An aspartate, with another close by on the same strand, marks the site where a nanobody meets Immunity protein 51 from Actinomycetes. Every structure and effect on binding described here comes from a prediction model, not from a laboratory test.

Target (possibly one domain of the protein): MPFLVVERDQFVARFPASPADDLEQLEDQDFYVTLTGGPTYYATVMTLGAIDAALRRWAVTGEAAGGRYFFTTDLVITPRPGLTAMIDAIEGLVREGEIGGACQVIPDPT

Starting nanobody: QVQLQESGGGLVQAGGSLRLSCAASGRTSDIRLMGWFRQAPGKEREFVAAVHRYRDKAYYADSVKGRFTISRDNAKNTVFLQMNSLKPEDTAVYYCAGQREIYDLFDPDYYAYWGKGTQVTVSS

Predicted starting complex, target first:
Amino acid sequence: MPFLVVERDQFVARFPASPADDLEQLEDQDFYVTLTGGPTYYATVMTLGAIDAALRRWAVTGEAAGGRYFFTTDLVITPRPGLTAMIDAIEGLVREGEIGGACQVIPDPT
Amino acid sequence: QVQLQESGGGLVQAGGSLRLSCAASGRTSDIRLMGWFRQAPGKEREFVAAVHRYRDKAYYADSVKGRFTISRDNAKNTVFLQMNSLKPEDTAVYYCAGQREIYDLFDPDYYAYWGKGTQVTVSS
Repeated sequence: MPFLVVERDQFVARFPASPADDLEQLEDQDFYVTLTGGPTYYATVMTLGAIDAALRRWAVTGEAAGGRYFFTTDLVITPRPGLTAMIDAIEGLVREGEIGGACQVIPDPT
Repeated sequence: QVQLQESGGGLVQAGGSLRLSCAASGRTSDIRLMGWFRQAPGKEREFVAAVHRYRDKAYYADSVKGRFTISRDNAKNTVFLQMNSLKPEDTAVYYCAGQREIYDLFDPDYYAYWGKGTQVTVSS
């Protein structure tokens, strides 16, 4: 199955994953967040650990000026890994009205 | 303008391995995600695998998970697909594709850049 779905009162989050994945160990995940009656947003949700791992690898490969910066749009950082922590962060952004400033609107895939 | 060029296709016995390459040229800074689709005769183009350019995150179709590995060399603007334990049902034309990572990863209509394809044939 290409997408898993989590439903909440104000939104539906879809994310690419397999049932075989350990969802509570996720550290880097794409999400498509559709607000009830509203648009769909794209979010990049990462832990500080995943960002640090990328910077360290880039210091070896030479990417991103040898790991001197990390940059991506639509970035949401969580302090802990896992689907639960990531959905909680998304829900916070939605409830506080911050998702429109943090994430870009994309076309509804359906 | 972006151009994608696949290589590495061919004929292989079932159980064998192949490694596909896709080199990107032109304004490659527009590509945030690169991946592979395949199309067998009489079938629709289907997602195989994709990898983000600046993250270690990769995605695989369930039918290839554990057998195929996608990787990249950003210095060469190249993406690879290592295909192990090949089966006759893996026979298809394999297409390299690229998109901005904002859109649906599995829907070919959201991929802006496409290669011309390379044939993979897996014989019994």

Numbering runs sequentially along each chain, with no antibody scheme. Residues belong to the nanobody unless marked as the target's. Each candidate is compared with the parent, the best design so far.

## Candidate 1

Do R53K, Y54L, R55Q and E101M bring stronger predicted binding than the starting design's?

Prediction: No, it weakens greatly, and the model cannot place the binder reliably. In the parent, CDR2's R55 forms salt bridges with target D28 and D30, while the other edited residues make little contact. Neutral glutamine cannot pair charges, making R55Q the likeliest cause.

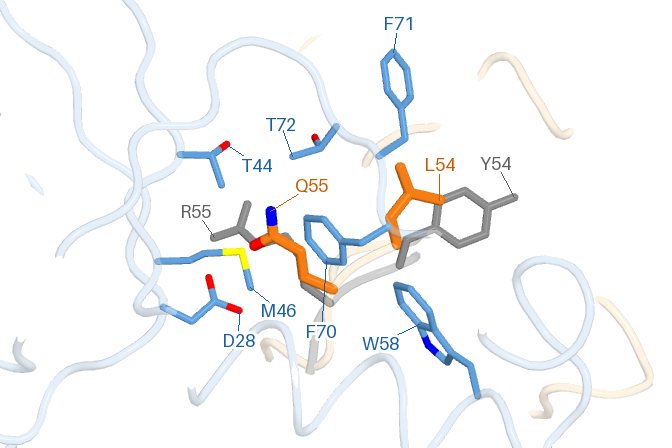
R55Q and Y54L overlaid on the parent's pose near target D28, T44 and W58, with old side chains gray, new ones orange and target residues blue. Only one of the repeated predictions is pictured each time, with dashes for its possible hydrogen bonds; a bond that most other predictions lack is treated as absent in the text.

## Candidate 2

How does the candidate with D104N and F106L fare against the parent?

Prediction: It fares better. In CDR3, N104 rests against target F3 as aspartate did. L106 keeps target F3 but exchanges target P2 and P16 for M1. Removing a charge beside this greasy patch may help, though neither edit is tested alone. Both carry forward.

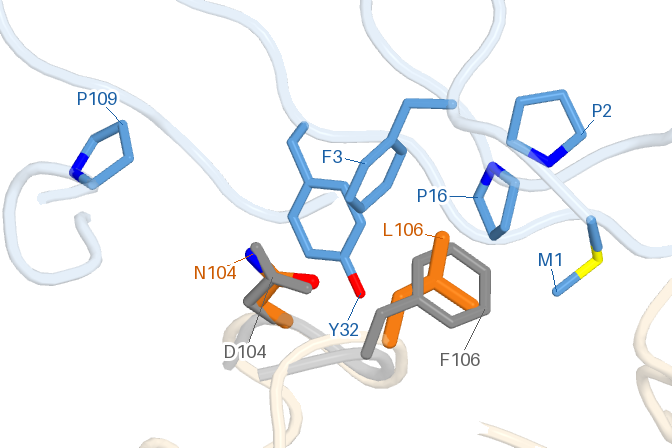
F106L and D104N near target M1, F3 and P16.

## Candidate 3

Do Y54F and Y110T help or harm predicted binding?

Prediction: Neither, really. Position 54 only grazes target W58 either way. T110 loses tyrosine's hydrogen bond to the backbone of target D108, while Y103 regains a backbone bond to target Y32. The parent stays.

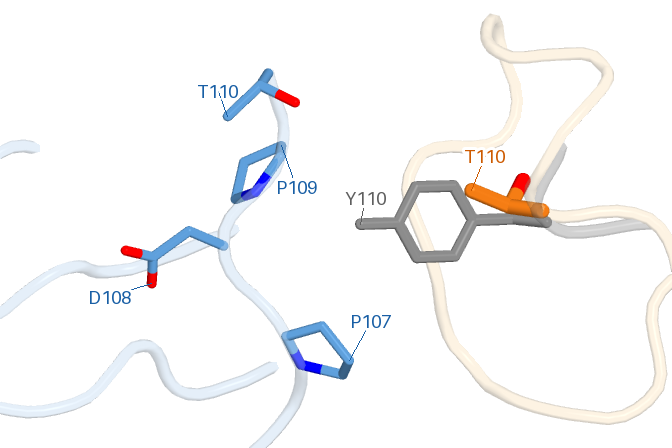
Y110T near target P107, D108 and P109.

## Candidate 4

Do R32I, R55K, Y59F and Y103R strengthen predicted binding?

Prediction: No, it weakens sharply, with no dependable pose. Isoleucine cannot make R32's hydrogen bond to target T73, and phenylalanine lacks the hydroxyl of Y59, which bonds with target Q29 and D30. Y103's ring against target I106 and P107 also goes, while lysine preserves the charge at 55. No single edit can be blamed.

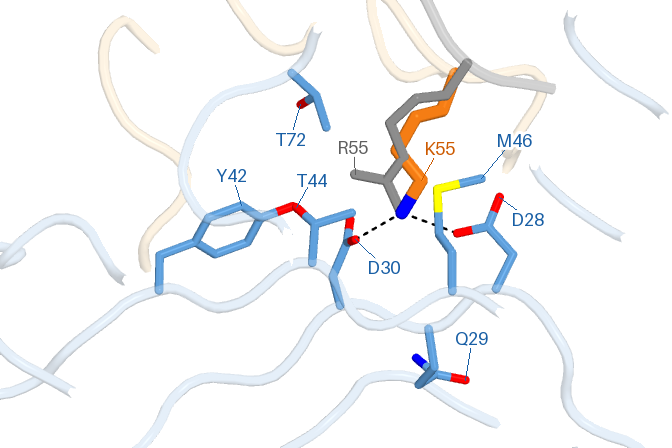
R55K near target D28, D30 and T44.

## Candidate 5

How does the pairing of R55H and L106I fare?

Prediction: It fares far worse. H55 hydrogen-bonds to target D28, but both salt bridges vanish, as expected of a shorter, mostly neutral side chain. I106 loses target F3 and only brushes target M1. Either loss could matter.

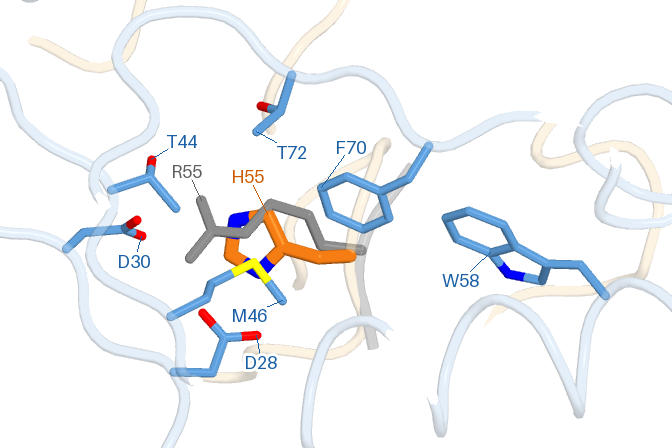
R55H near target D28, D30 and M46.

## Candidate 6

Do R55K and Y103G help or harm?

Prediction: They help. K55 keeps the salt bridges to target D28 and D30 and lies against target F70, so lysine is compatible here despite candidate 4. G103 gives up the ring contacts with target I106 and P107, but its backbone and L105's now hydrogen-bond to target Y32. Glycine may let CDR3 settle closer. Both edits carry forward.

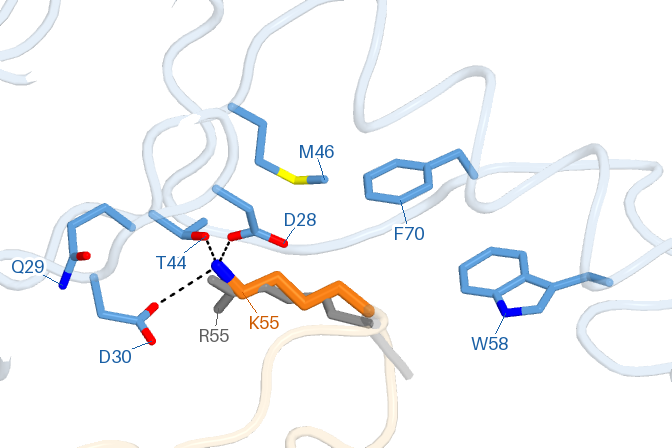
R55K near target D28, D30 and F70.

## Candidate 7

Is stronger binding predicted with D56G, K57A, L105I and L106K?

Prediction: No, it is much weaker. The binder adopts another pose, in which no edited residue keeps a steady contact. D56 had engaged target R57 and W58, K57 target D28, L105 target Y32, and L106 target M1 and F3. Stripping CDR2's side chains while putting a charge at a greasy patch probably costs too much.

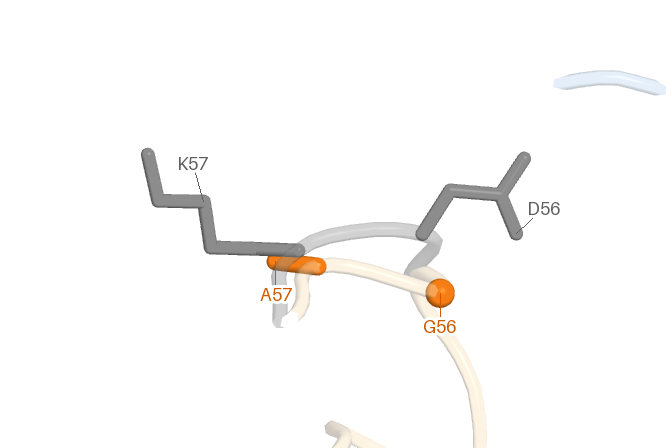
D56G and K57A, with the parent laid onto the candidate's pose and no target residue near enough to draw.

## Candidate 8

How do R32S and I102V fare together?

Prediction: They fare worse. In CDR1, serine loses arginine's hydrogen bond to target T73 and salt bridge to target D74, probably for lack of reach. V102 still touches target Y42, although L105's backbone bond to target Y32 disappears.

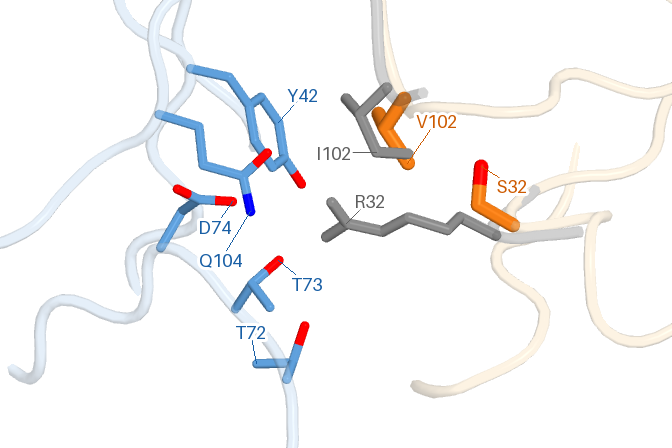
I102V and R32S near target Y42, T73 and D74.

## Candidate 9

Do D56Y and Y59N help or harm?

Prediction: They harm greatly, leaving the pose uncertain. Tyrosine cannot replace D56's salt bridge to target R57 on the helix. Asparagine is probably too short to copy Y59, which lies against target P16 while hydrogen-bonding to target D30.

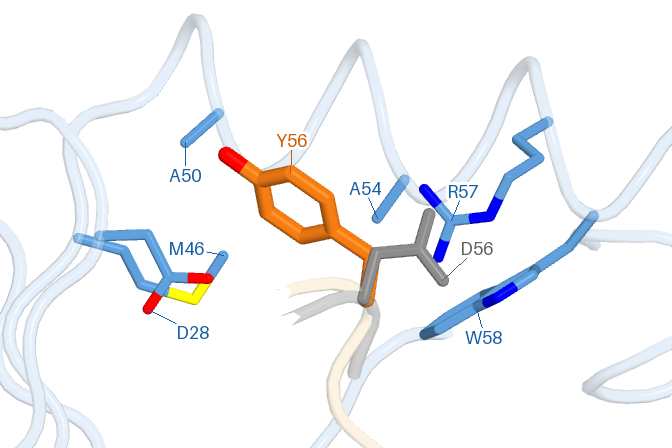
D56Y near target A54, R57 and W58.

## Candidate 10

Do H52G and Y59R improve predicted binding?

Prediction: No, it drops steeply, and no convincing pose emerges. Both original residues hydrogen-bond to target D30 and rest against it. Arginine might seem suited to an aspartate, but charge apparently cannot make up for losing these rings together.

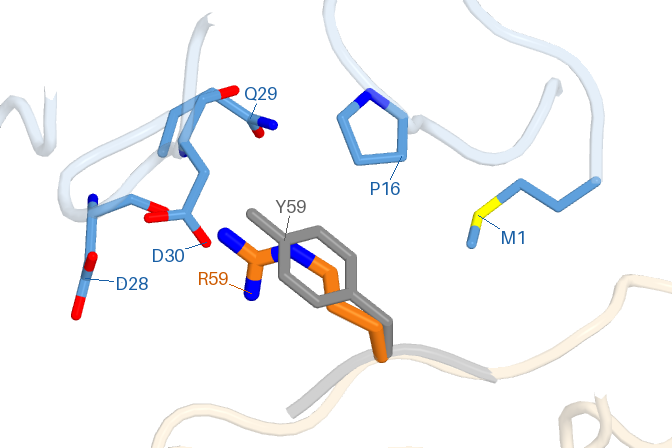
Y59R overlaid on the parent's pose near target P16, Q29 and D30.

## Candidate 11

How does the candidate with I102F and N104M compare?

Prediction: It fares about equally. F102 meets target Y42 as isoleucine did. M104 keeps target F3 and trades asparagine's contact and backbone bond with target P109 for contact with target Y32. The exchanges seem to balance, and the parent stays.

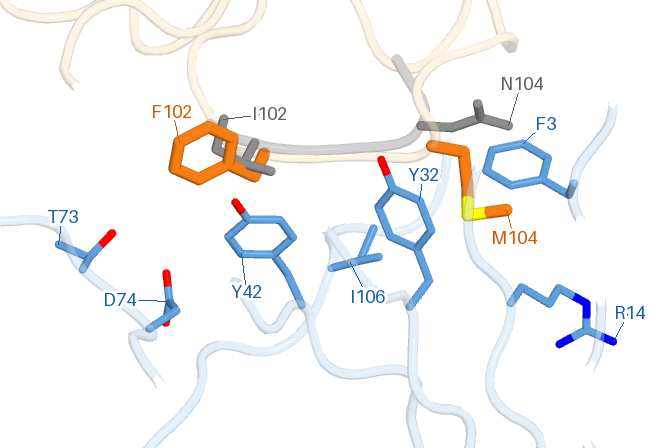
N104M and I102F near target F3, Y32 and Y42.

## Candidate 12

Do R32Y, H52V, Q99M and L106F help or harm?

Prediction: They help. Y32 leaves target T73 and D74 to lean on and hydrogen-bond with target Y42. The restored F106 covers target P2, F3 and P16. V52 only skims target D30, and position 99 still has no steady contact. The added aromatic packing plausibly explains the gain, but no edit is isolated. All four carry forward.

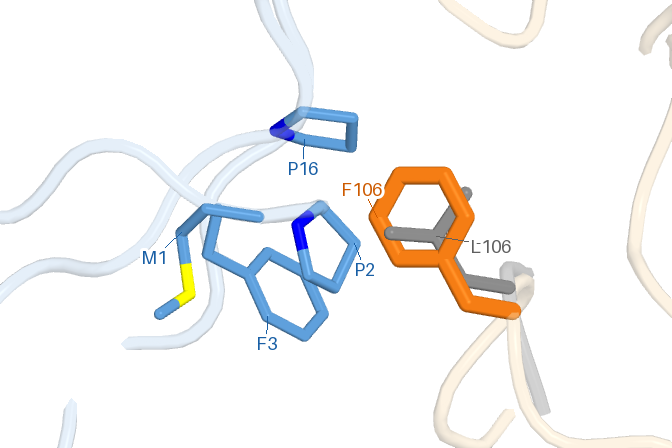
L106F near target P2, F3 and P16.

## Candidate 13

Do G103A and Y110F bring stronger predicted binding?

Prediction: No, it roughly matches the parent's. A103 keeps the backbone bond to target Y32 and adds contact with target P107. F110 rests on that proline as tyrosine did, suggesting the hydroxyl is dispensable. Neither edit is kept.

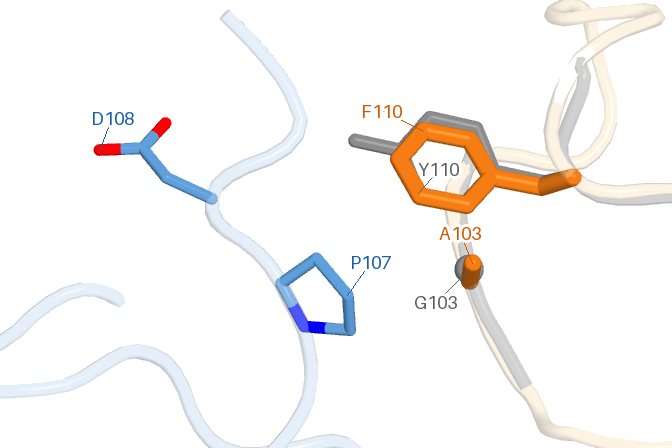
G103A and Y110F near target P107 and D108.

## Candidate 14

How do Y32R and Y110D fare?

Prediction: They fare worse. R32 bonds to target T73 again but gives up tyrosine's hold on target Y42. D110 loses the contact with target P107. Both edits remove a ring from the interface, so the cost may be shared.

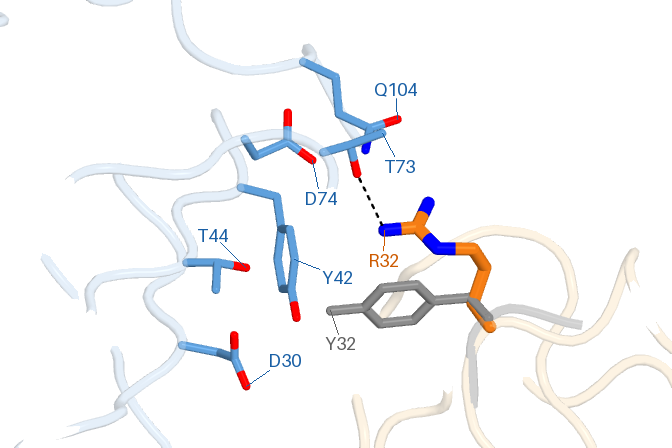
Y32R near target Y42, T73 and D74.

## Candidate 15

Do K55S and G103E help or harm?

Prediction: They harm severely, and the model finds no trustworthy pose. Serine has neither lysine's charge for target D28 and D30 nor its length for lying along target T44, M46 and F70. Glutamate also adds negative charge where G103's backbone meets target Y32, on an already acidic surface.

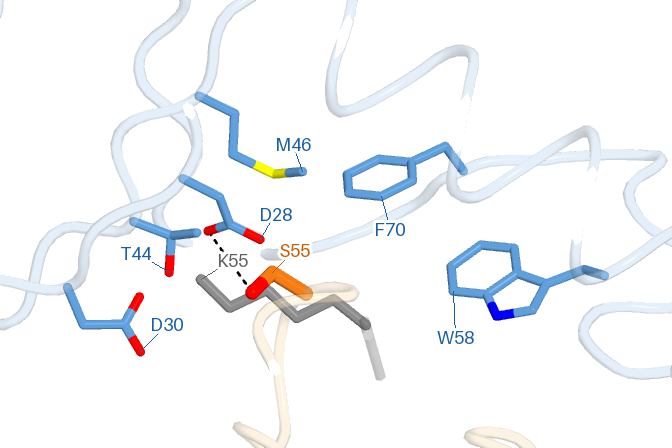
K55S near target D28, D30 and F70.

## Candidate 16

Is binding predicted to strengthen with Y54F and I102M?

Prediction: No, it weakens. Y54 rests against target F71 and T72 in this parent, whereas F54 makes only glancing contacts. M102 keeps target Y42 but loses target I106, and Y32's hydrogen bond to target Y42 disappears. Y54F seemed tolerated in candidate 3, so either the changed surroundings or methionine may be responsible.

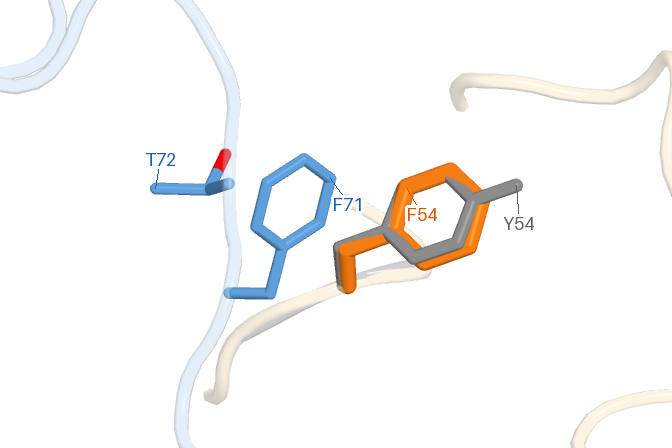
Y54F near target F71 and T72.

## Candidate 17

How does the candidate with Y54K and Y59H fare?

Prediction: It fares far worse. K54 loses tyrosine's seat on target F71 and T72. H59 still touches target P16 but makes neither of tyrosine's hydrogen bonds to target D30, probably because it is shorter.

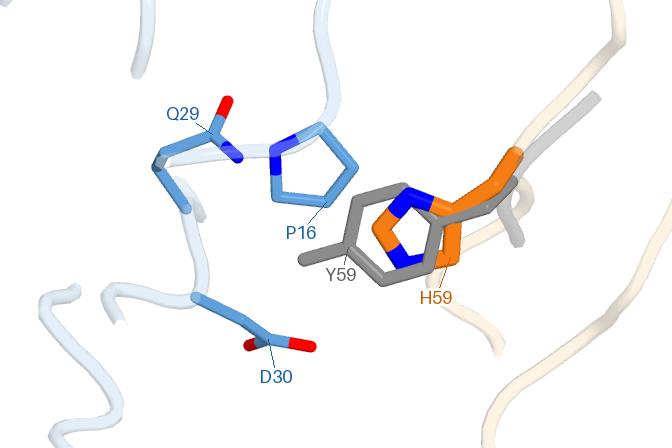
Y59H near target P16, Q29 and D30.

## What the target asks of a binder

Candidate 12 is the best overall, with a confidently modelled interface and far better predicted binding than the start. It carries R32Y, H52V, R55K, Q99M, Y103G and D104N.

Final design: QVQLQESGGGLVQAGGSLRLSCAASGRTSDIYLMGWFRQAPGKEREFVAAVVRYKDKAYYADSVKGRFTISRDNAKNTVFLQMNSLKPEDTAVYYCAGMREIGNLFDPDYYAYWGKGTQVTVSS

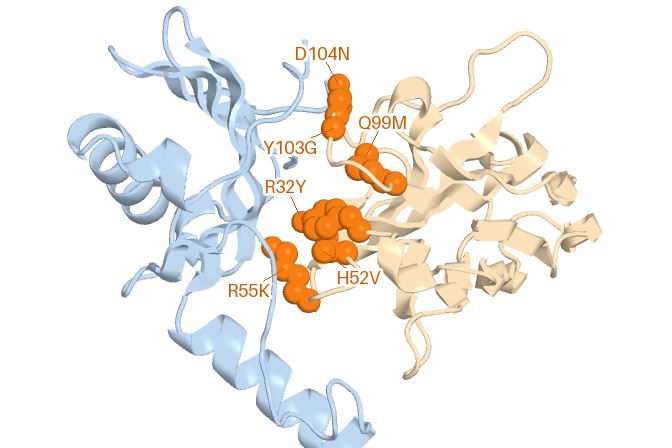
The final complex, target pale blue and binder pale orange, with side chains that differ from the start as orange spheres.

The predictions favor a CDR2 with a long, positive side chain at 55 for target D28 and D30, and tyrosine at 59 spanning target P16 and D30. They also favor keeping D56 opposite target R57, K57 beside target D28, and Y54 against target F71.

Around this core, they favor tyrosine at 32 and a nonpolar residue at 102, both against target Y42. Glycine or alanine at 103 accommodates the backbone bond to target Y32. The patch around target F3 suits an uncharged residue at 104 and phenylalanine or leucine at 106, while target P107 suits a ring at 110.

The predictions argue against removing the charge at 55, replacing Y59 or D56, and introducing charge at 103 or 106. Every candidate doing so fares far worse, though edits always come in groups, so each position's role remains an inference.